The binder covers a surface where a helix lies beside a β-strand in the Restriction endonuclease type IV Mrr domain-containing protein from Pantoea. The helix offers aromatic and aliphatic side chains, while the strand offers backbone hydrogen bonds and several charged residues.

The target sequence is: MNSSDQAVISATSFTQAATLLEQSSRAHVQLSWNISGDEFFRLVNLVKQGSEMSIEKEEDVFWLTQK

The starting binder is a nanobody: QVQLVESGGGLVQAGGSLRLSCAASGRTSSIYEVGWFRQAPGKEREIVGAIEWSGGSTYYADSVRGRVTISRDYAQNTVYLQMNSLKPEDTAVYYCAAVINLNGNNKRRMKLDLYWGQGTQVTVSS

A model of the two together, with the target as the first chain:
Amino acid sequence: MNSSDQAVISATSFTQAATLLEQSSRAHVQLSWNISGDEFFRLVNLVKQGSEMSIEKEEDVFWLTQK
Amino acid sequence: QVQLVESGGGLVQAGGSLRLSCAASGRTSSIYEVGWFRQAPGKEREIVGAIEWSGGSTYYADSVRGRVTISRDYAQNTVYLQMNSLKPEDTAVYYCAAVINLNGNNKRRMKLDLYWGQGTQVTVSS
């Protein structure tokens, strides 16, 4: 069963998450900070503009994942 | 797919009130959260506030807290922004945006996308 096939990275700021999106990261990225309302909409918008990542919420944790 | 249409903008005198509407159509059952934003000339777009669709929890930016209220009409799939004690610096184009769960109503595993409306102009004269 799937356990740890991909690298897992924890992003601790909006800037770090945005950088990972720009680099077209191949990892699963956990969004590990208190995301403000403005930051949330900005993140969703950045993901929509990029074609390689998606934003998901699983068990109250937000993730950036590769499509 | 979700479409958003803002309405209710216009010219109002300082101290006045205005209610904006954001009408959603299409796959509205997938709406997770709706936000209101504004962009004044020469400035970056900023959040005004947001409402979580199912629970009704609201968030307001500090710059408008105490002067605005966001509410929803579940039956009409419409979100409102009530603005009071308007000031000339509230002059802007106001936009609504919806965060959509592509996995429908599955709250344990959500895949999020974003849709914007076209905006409505609010002008507050002194």

Numbering is sequential along each chain and follows no antibody scheme. All structures and outcomes here are computed, and none is confirmed by experiment. Each variant alters the parent sequence, meaning the best binder so far.

We begin in CDR3 with L112T and L114F. L112 rests against target F40 and F62, and L114 against target F41, V44 and N45. Predicted binding after these changes is reduced. T112 hydrogen-bonds to the backbone of target I55 but leaves both aromatic rings, while F114 keeps the helix contacts and loses a backbone bond to target K48. Lost hydrophobic contact at 112 is a plausible cause.

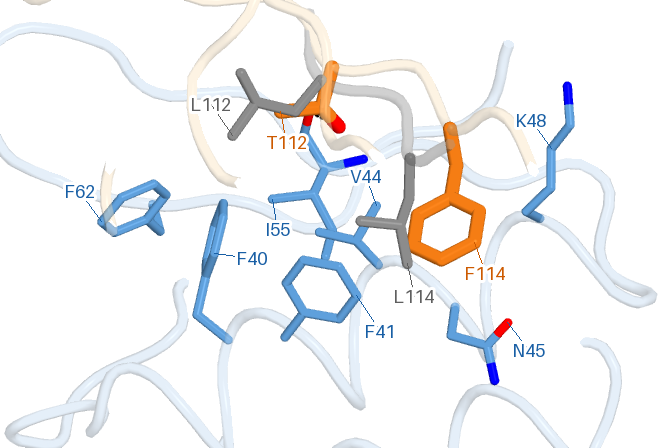
L112T and L114F near target F40, F41, K48 and I55, with old side chains gray, new ones orange and target residues blue. In every panel, a dashed line is a polar contact in that particular model; the text counts only contacts that most of the models share.

Y32H alters a CDR1 tyrosine that touches target F40 and hydrogen-bonds to target K57, and Y59R alters a CDR2 tyrosine lying on target G37. When they are introduced, the modelled complex is about as tight as before, and the parent sequence stays. H32 keeps a ring on F40 without the K57 bond, R59 bonds to the G37 backbone, and binder R108 loses its salt bridge to target E59. Gains and losses may cancel.

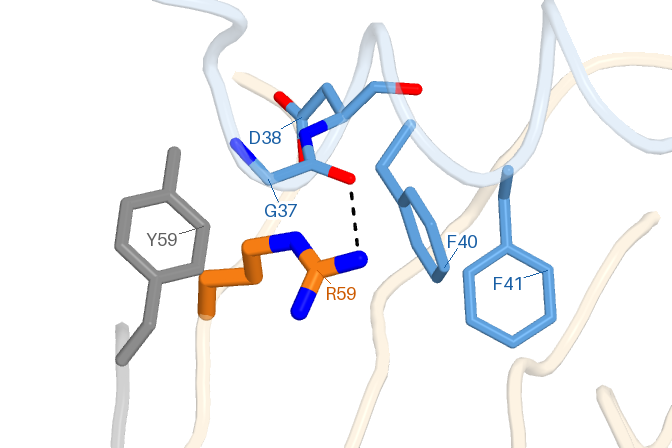
Y59R beside target G37, D38, F40 and F41.

Next come E33S, where the CDR1 glutamate lies against target F41, and Y59E, over target G37. With these, the binder likely ranks above the parent sequence, and both are carried forward. S33 only grazes target F40 and F41, binder E59 hydrogen-bonds to the G37 backbone, and binder W116 gains a bond to target N45. Removing a charge from an aromatic surface may help, as may the new bonds.

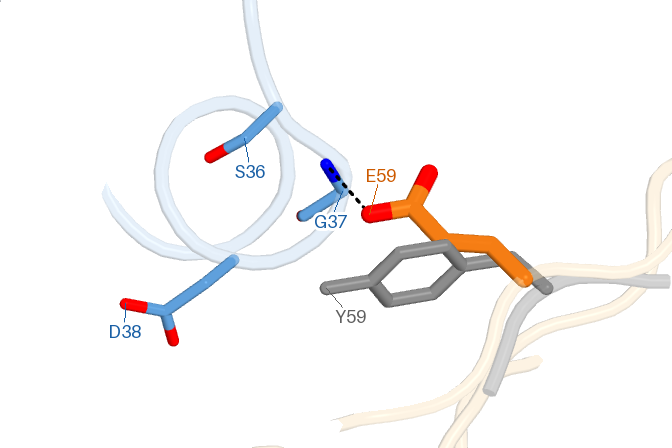
Y59E beside target S36, G37 and D38.

Y32V and L112A shrink two side chains that both contact target F40. The pair appears to impair predicted binding severely. V32 makes no lasting contact, and A112 keeps its backbone bond but trades target F40 and F62 for V44. Uncovering F40 from two sides probably explains the loss.

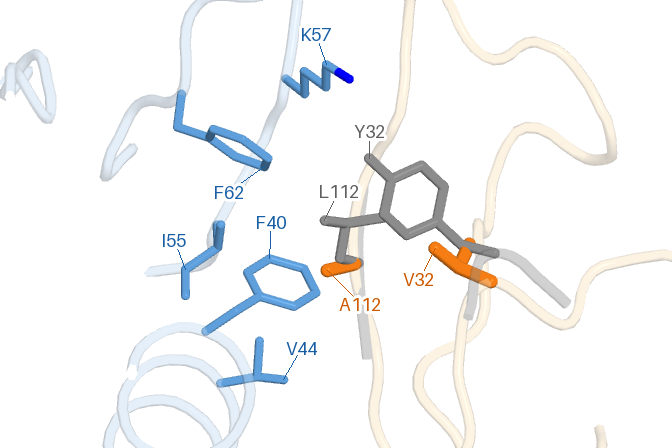
Y32V and L112A around target F40, V44, K57 and F62.

Y32R replaces the ring against target F40 and K57, and R108K replaces a CDR3 arginine joined to target E59 by backbone and salt bridge. Modelled against the target, this variant shows a large loss in affinity. The binder cannot be placed reliably, so contacts offer no explanation.

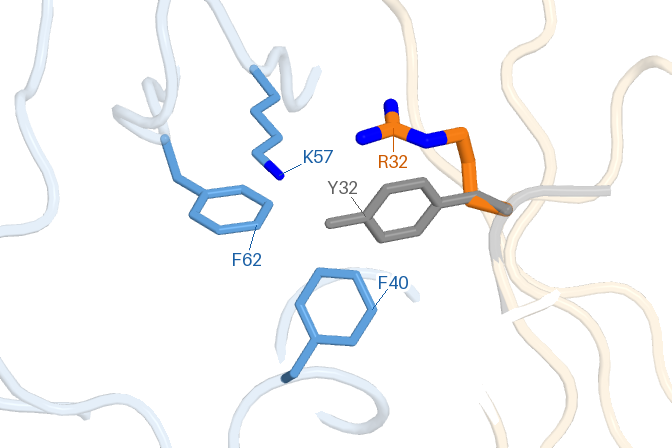
Y32R, overlaid on the parent pose, near target F40, K57 and F62.

V99I and L112F enlarge two CDR3 residues, the first on target F40 and F41, the second on target F40 and F62. Computed binding after the pair is improved, and both join the parent sequence. I99 now reaches target V44. F112 keeps its earlier contacts and spreads over target V44, I55, E56 and K57. Together they seem to fill the space between helix and strand more completely.

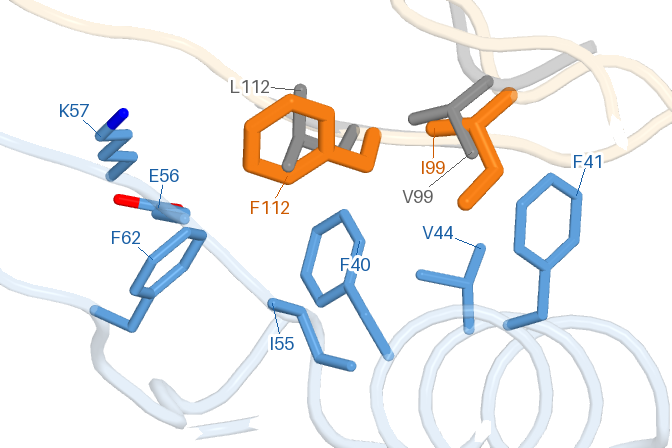
V99I and L112F among target F40, F41, V44, I55 and F62.

E59Y and I99V restore two starting residues, replacing the glutamate bonded to target G37 and the isoleucine on target F40, F41 and V44. When they are introduced, the predicted complex is weaker. Y59 merely brushes target D38. V99 keeps the same partners, but binder F112 slips off V44. Either the missing bond or looser packing could be responsible.

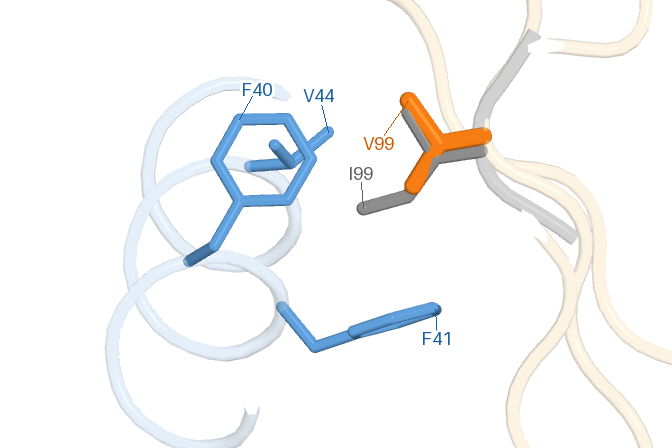
I99V against target F40, F41 and V44.

E59Y is now paired with R108G, changing the residues that bond to target G37 and target E59, respectively. This binder is expected to rank below the parent sequence. Both new residues make only glancing contact. Two losses sharing E59Y suggest that glutamate is useful here, though neither isolates it.

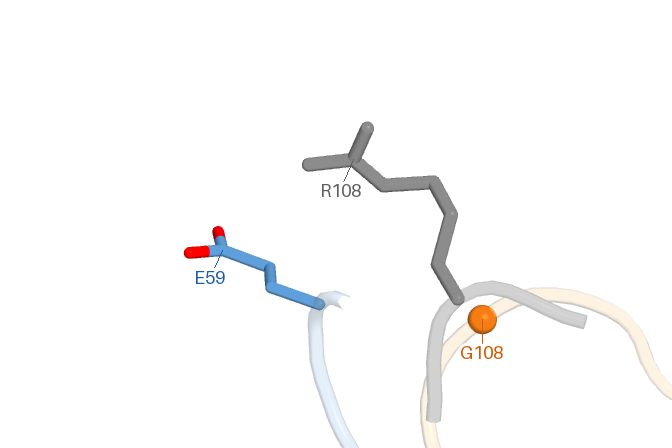
R108G beside target E59.

G35L enlarges a CDR1 glycine that scarcely meets target F41, and D113W replaces the CDR3 aspartate paired with target K48. Together they appear to impair modelled binding greatly. No dependable pose emerges, so crowding at 35 and a lost charge pair remain guesses.

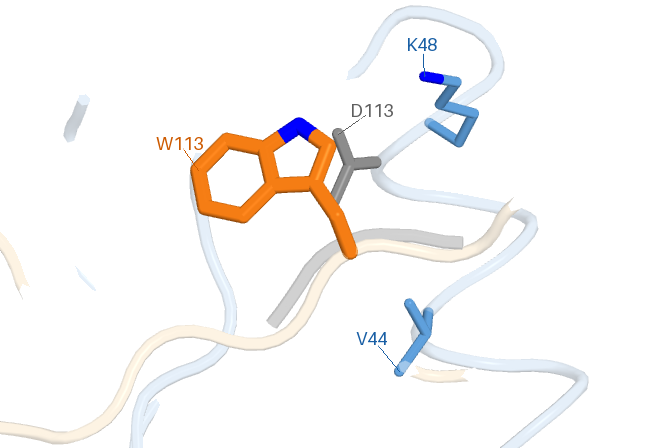
D113W, overlaid on the parent pose, near target V44 and K48.

I99M and D113E preserve the chemical class of the residue on target F40, F41 and V44 and of the one paired with target K48. For this variant, the calculation gives a large loss in affinity. Both keep their partners, yet binder Y32 loses its bond to target K57 and binder F112 leaves V44. Side-chain shape and length may matter through their effects on neighbours.

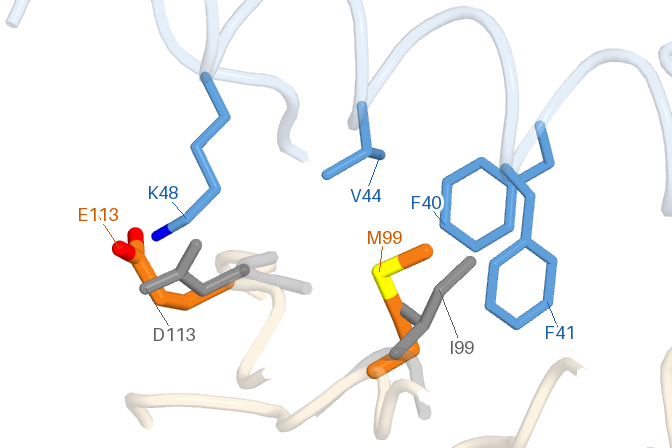
I99M and D113E with target F40, F41, V44 and K48.

Y32V removes the tyrosine on target F40 and K57, while I99F puts a ring against target F40, F41 and V44. Predicted binding afterwards is sharply reduced. V32 disengages, and although F99 keeps its partners, binder E59, A97 and F112 lose contacts along the helix. The missing ring at 32 and the bulk at 99 could both contribute.

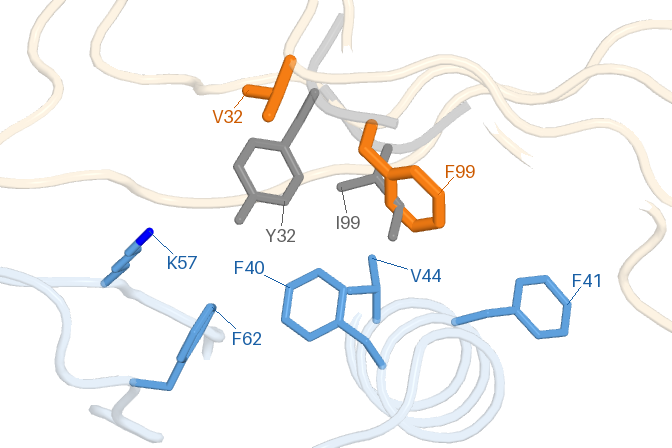
Y32V and I99F near target F40, F41, V44 and K57.

E59Q neutralizes the binder residue bonded to target G37, and M110D puts an acid where a CDR3 methionine lies along target K57. With both introduced, the modelled complex is weaker. The binder shifts, Q59 moves to target D38, and binder Y32 leaves target F40 and K57. D110 retains only the backbone bond, suggesting that opposite charge does not readily replace nonpolar contact with lysine.

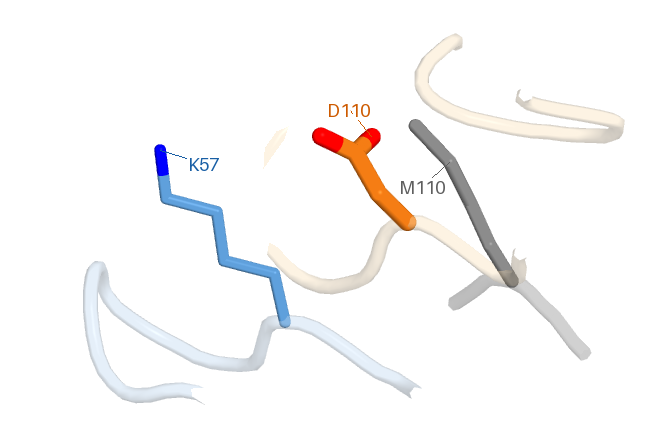
M110D beside target K57.

R108G removes the arginine paired with target E59, and F112L removes the ring between helix and strand. The binder likely ranks far below the parent sequence. G108 hardly meets the target, and the L112 side chain reaches only target F40 and F62. A less well filled hollow is a likely contributor.

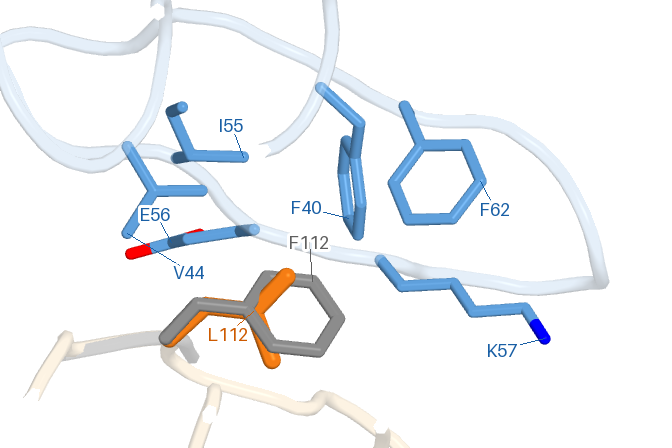
F112L among target F40, V44, I55 and F62.

D113Y and Y115G change the CDR3 salt bridge partner of target K48 and a tyrosine that skims the same lysine. They appear to impair predicted binding heavily. Neither new residue holds a contact, the pose moves, and binder Y32 loses its bond to target K57. The charge pair may help position the loop.

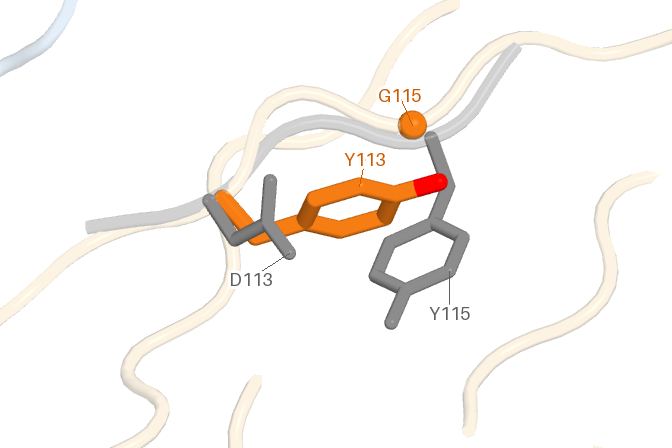
D113Y and Y115G, with the parent binder overlaid on the variant's pose.

K107I changes a CDR3 lysine with no stable partner, and F112L again replaces the ring spanning target F40, V44 and F62. Computed against the target, the variant loses affinity. I107 gains a backbone bond to target K57, but the L112 side chain touches only F40, and binder Y32 and R108 lose polar contacts. This again points toward phenylalanine at 112.

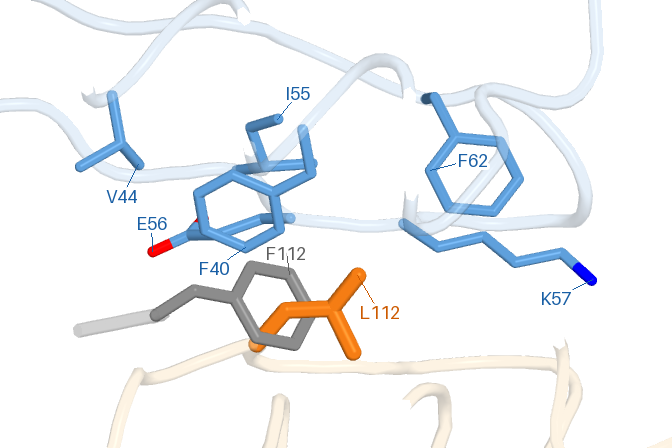
F112L with target F40, V44, K57 and F62.

E59S shortens the side chain bonded to target G37, and R108P changes the arginine bonded to target E59. Expected binding after these changes is reduced. S59 falls out of contact, and P108 only skirts target K57 and E58. Serine is probably too short, and proline lacks both the charge and a backbone NH.

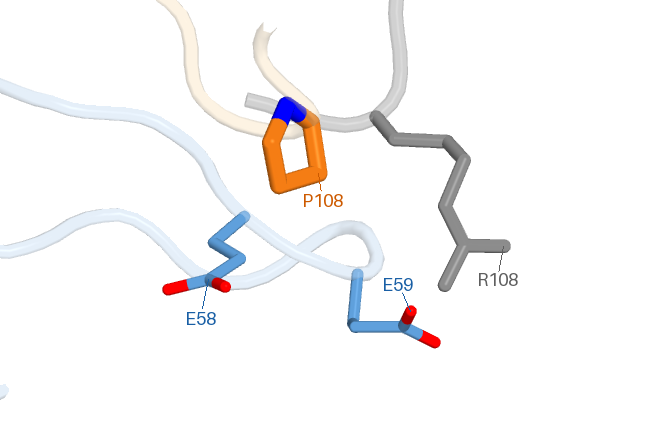
R108P beside target E58 and E59.

A50L enlarges a CDR2 alanine at the fringe of target F41, and F112W enlarges the ring between helix and strand. When both are introduced, the predicted complex is much weaker. L50 meets target G37, while W112 loses target E56, K57 and F62 and the backbone bond to target I55. Tryptophan may be too large to let the backbones pair.

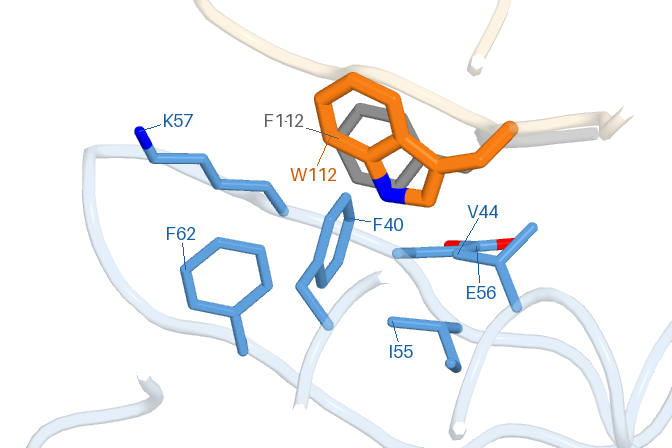
F112W among target F40, V44, I55 and F62.

I99Y replaces the isoleucine on target F40, F41 and V44, and R108L the arginine paired with target E59. With these, the binder likely ranks well below the parent sequence. L108 loses the bonds to E59, Y99 and binder F112 both miss V44, and binder L114 leaves target N45. As with phenylalanine, a ring at 99 seems to disturb nearby packing.

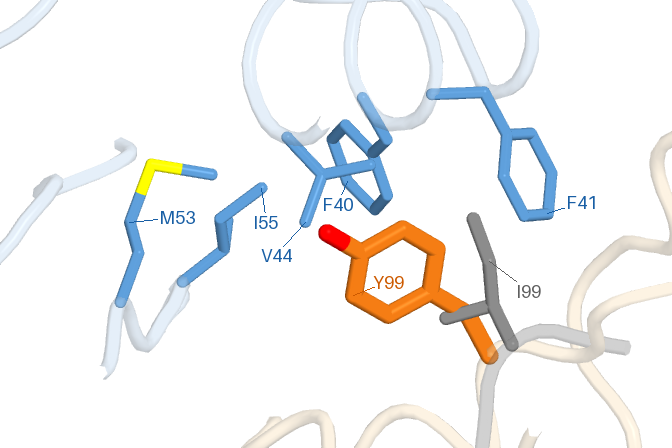
I99Y near target F40, F41, V44, M53 and I55.

R108G, at the contact with target E59, now comes with L114I, where leucine sits on target F41, V44 and N45. The pair appears to improve predicted binding, and both changes are kept. G108 gives up the bonds to E59. I114 holds the helix and adds packing and a backbone bond to target K48, which binder D113 now also presses against. Since R108G also occurs in two losing variants, the closer fit at K48 is the likelier source of the gain, though it is not isolated.

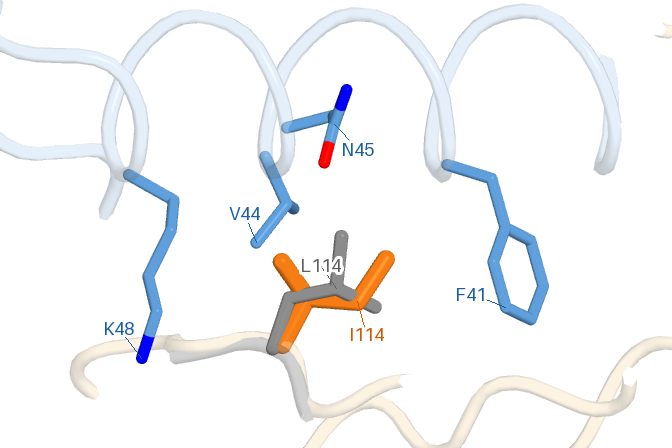
L114I against target F41, V44, N45 and K48.

The best design carries E33S, Y59E, V99I, R108G, L112F and L114I, and is predicted to bind far better than the starting nanobody, with a confidently modelled interface.

Its sequence is: QVQLVESGGGLVQAGGSLRLSCAASGRTSSIYSVGWFRQAPGKEREIVGAIEWSGGSTEYADSVRGRVTISRDYAQNTVYLQMNSLKPEDTAVYYCAAIINLNGNNKGRMKFDIYWGQGTQVTVSS

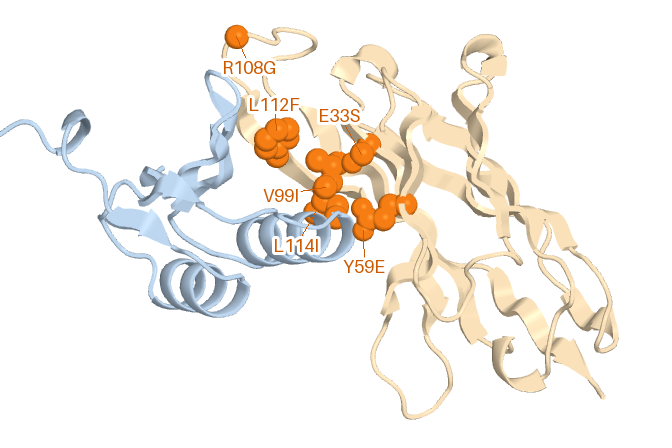
The whole final complex, with the target pale blue, the binder pale orange and side chains that differ from the start as orange spheres.

The predictions favor a binder that covers target F40, F41, V44 and F62 with closely fitted hydrophobic side chains. CDR3 carries most of this interface, with isoleucine at 99 and 114, phenylalanine at 112, and the backbones of M110 and F112 paired with the target strand. Around that core they favor aspartate at binder 113 for target K48, a ring at 32 against target F40, serine at 33, and glutamate at 59 for the target G37 backbone. The salt bridge from binder 108 is dispensable, at least alongside I114.

Because the changes come in pairs, each preference is an inference. On that footing, the predictions argue against rings or methionine at 99, side chains smaller or larger than phenylalanine at 112, an acid at 110, loss of the ring at 32, and replacement of D113, even by glutamate.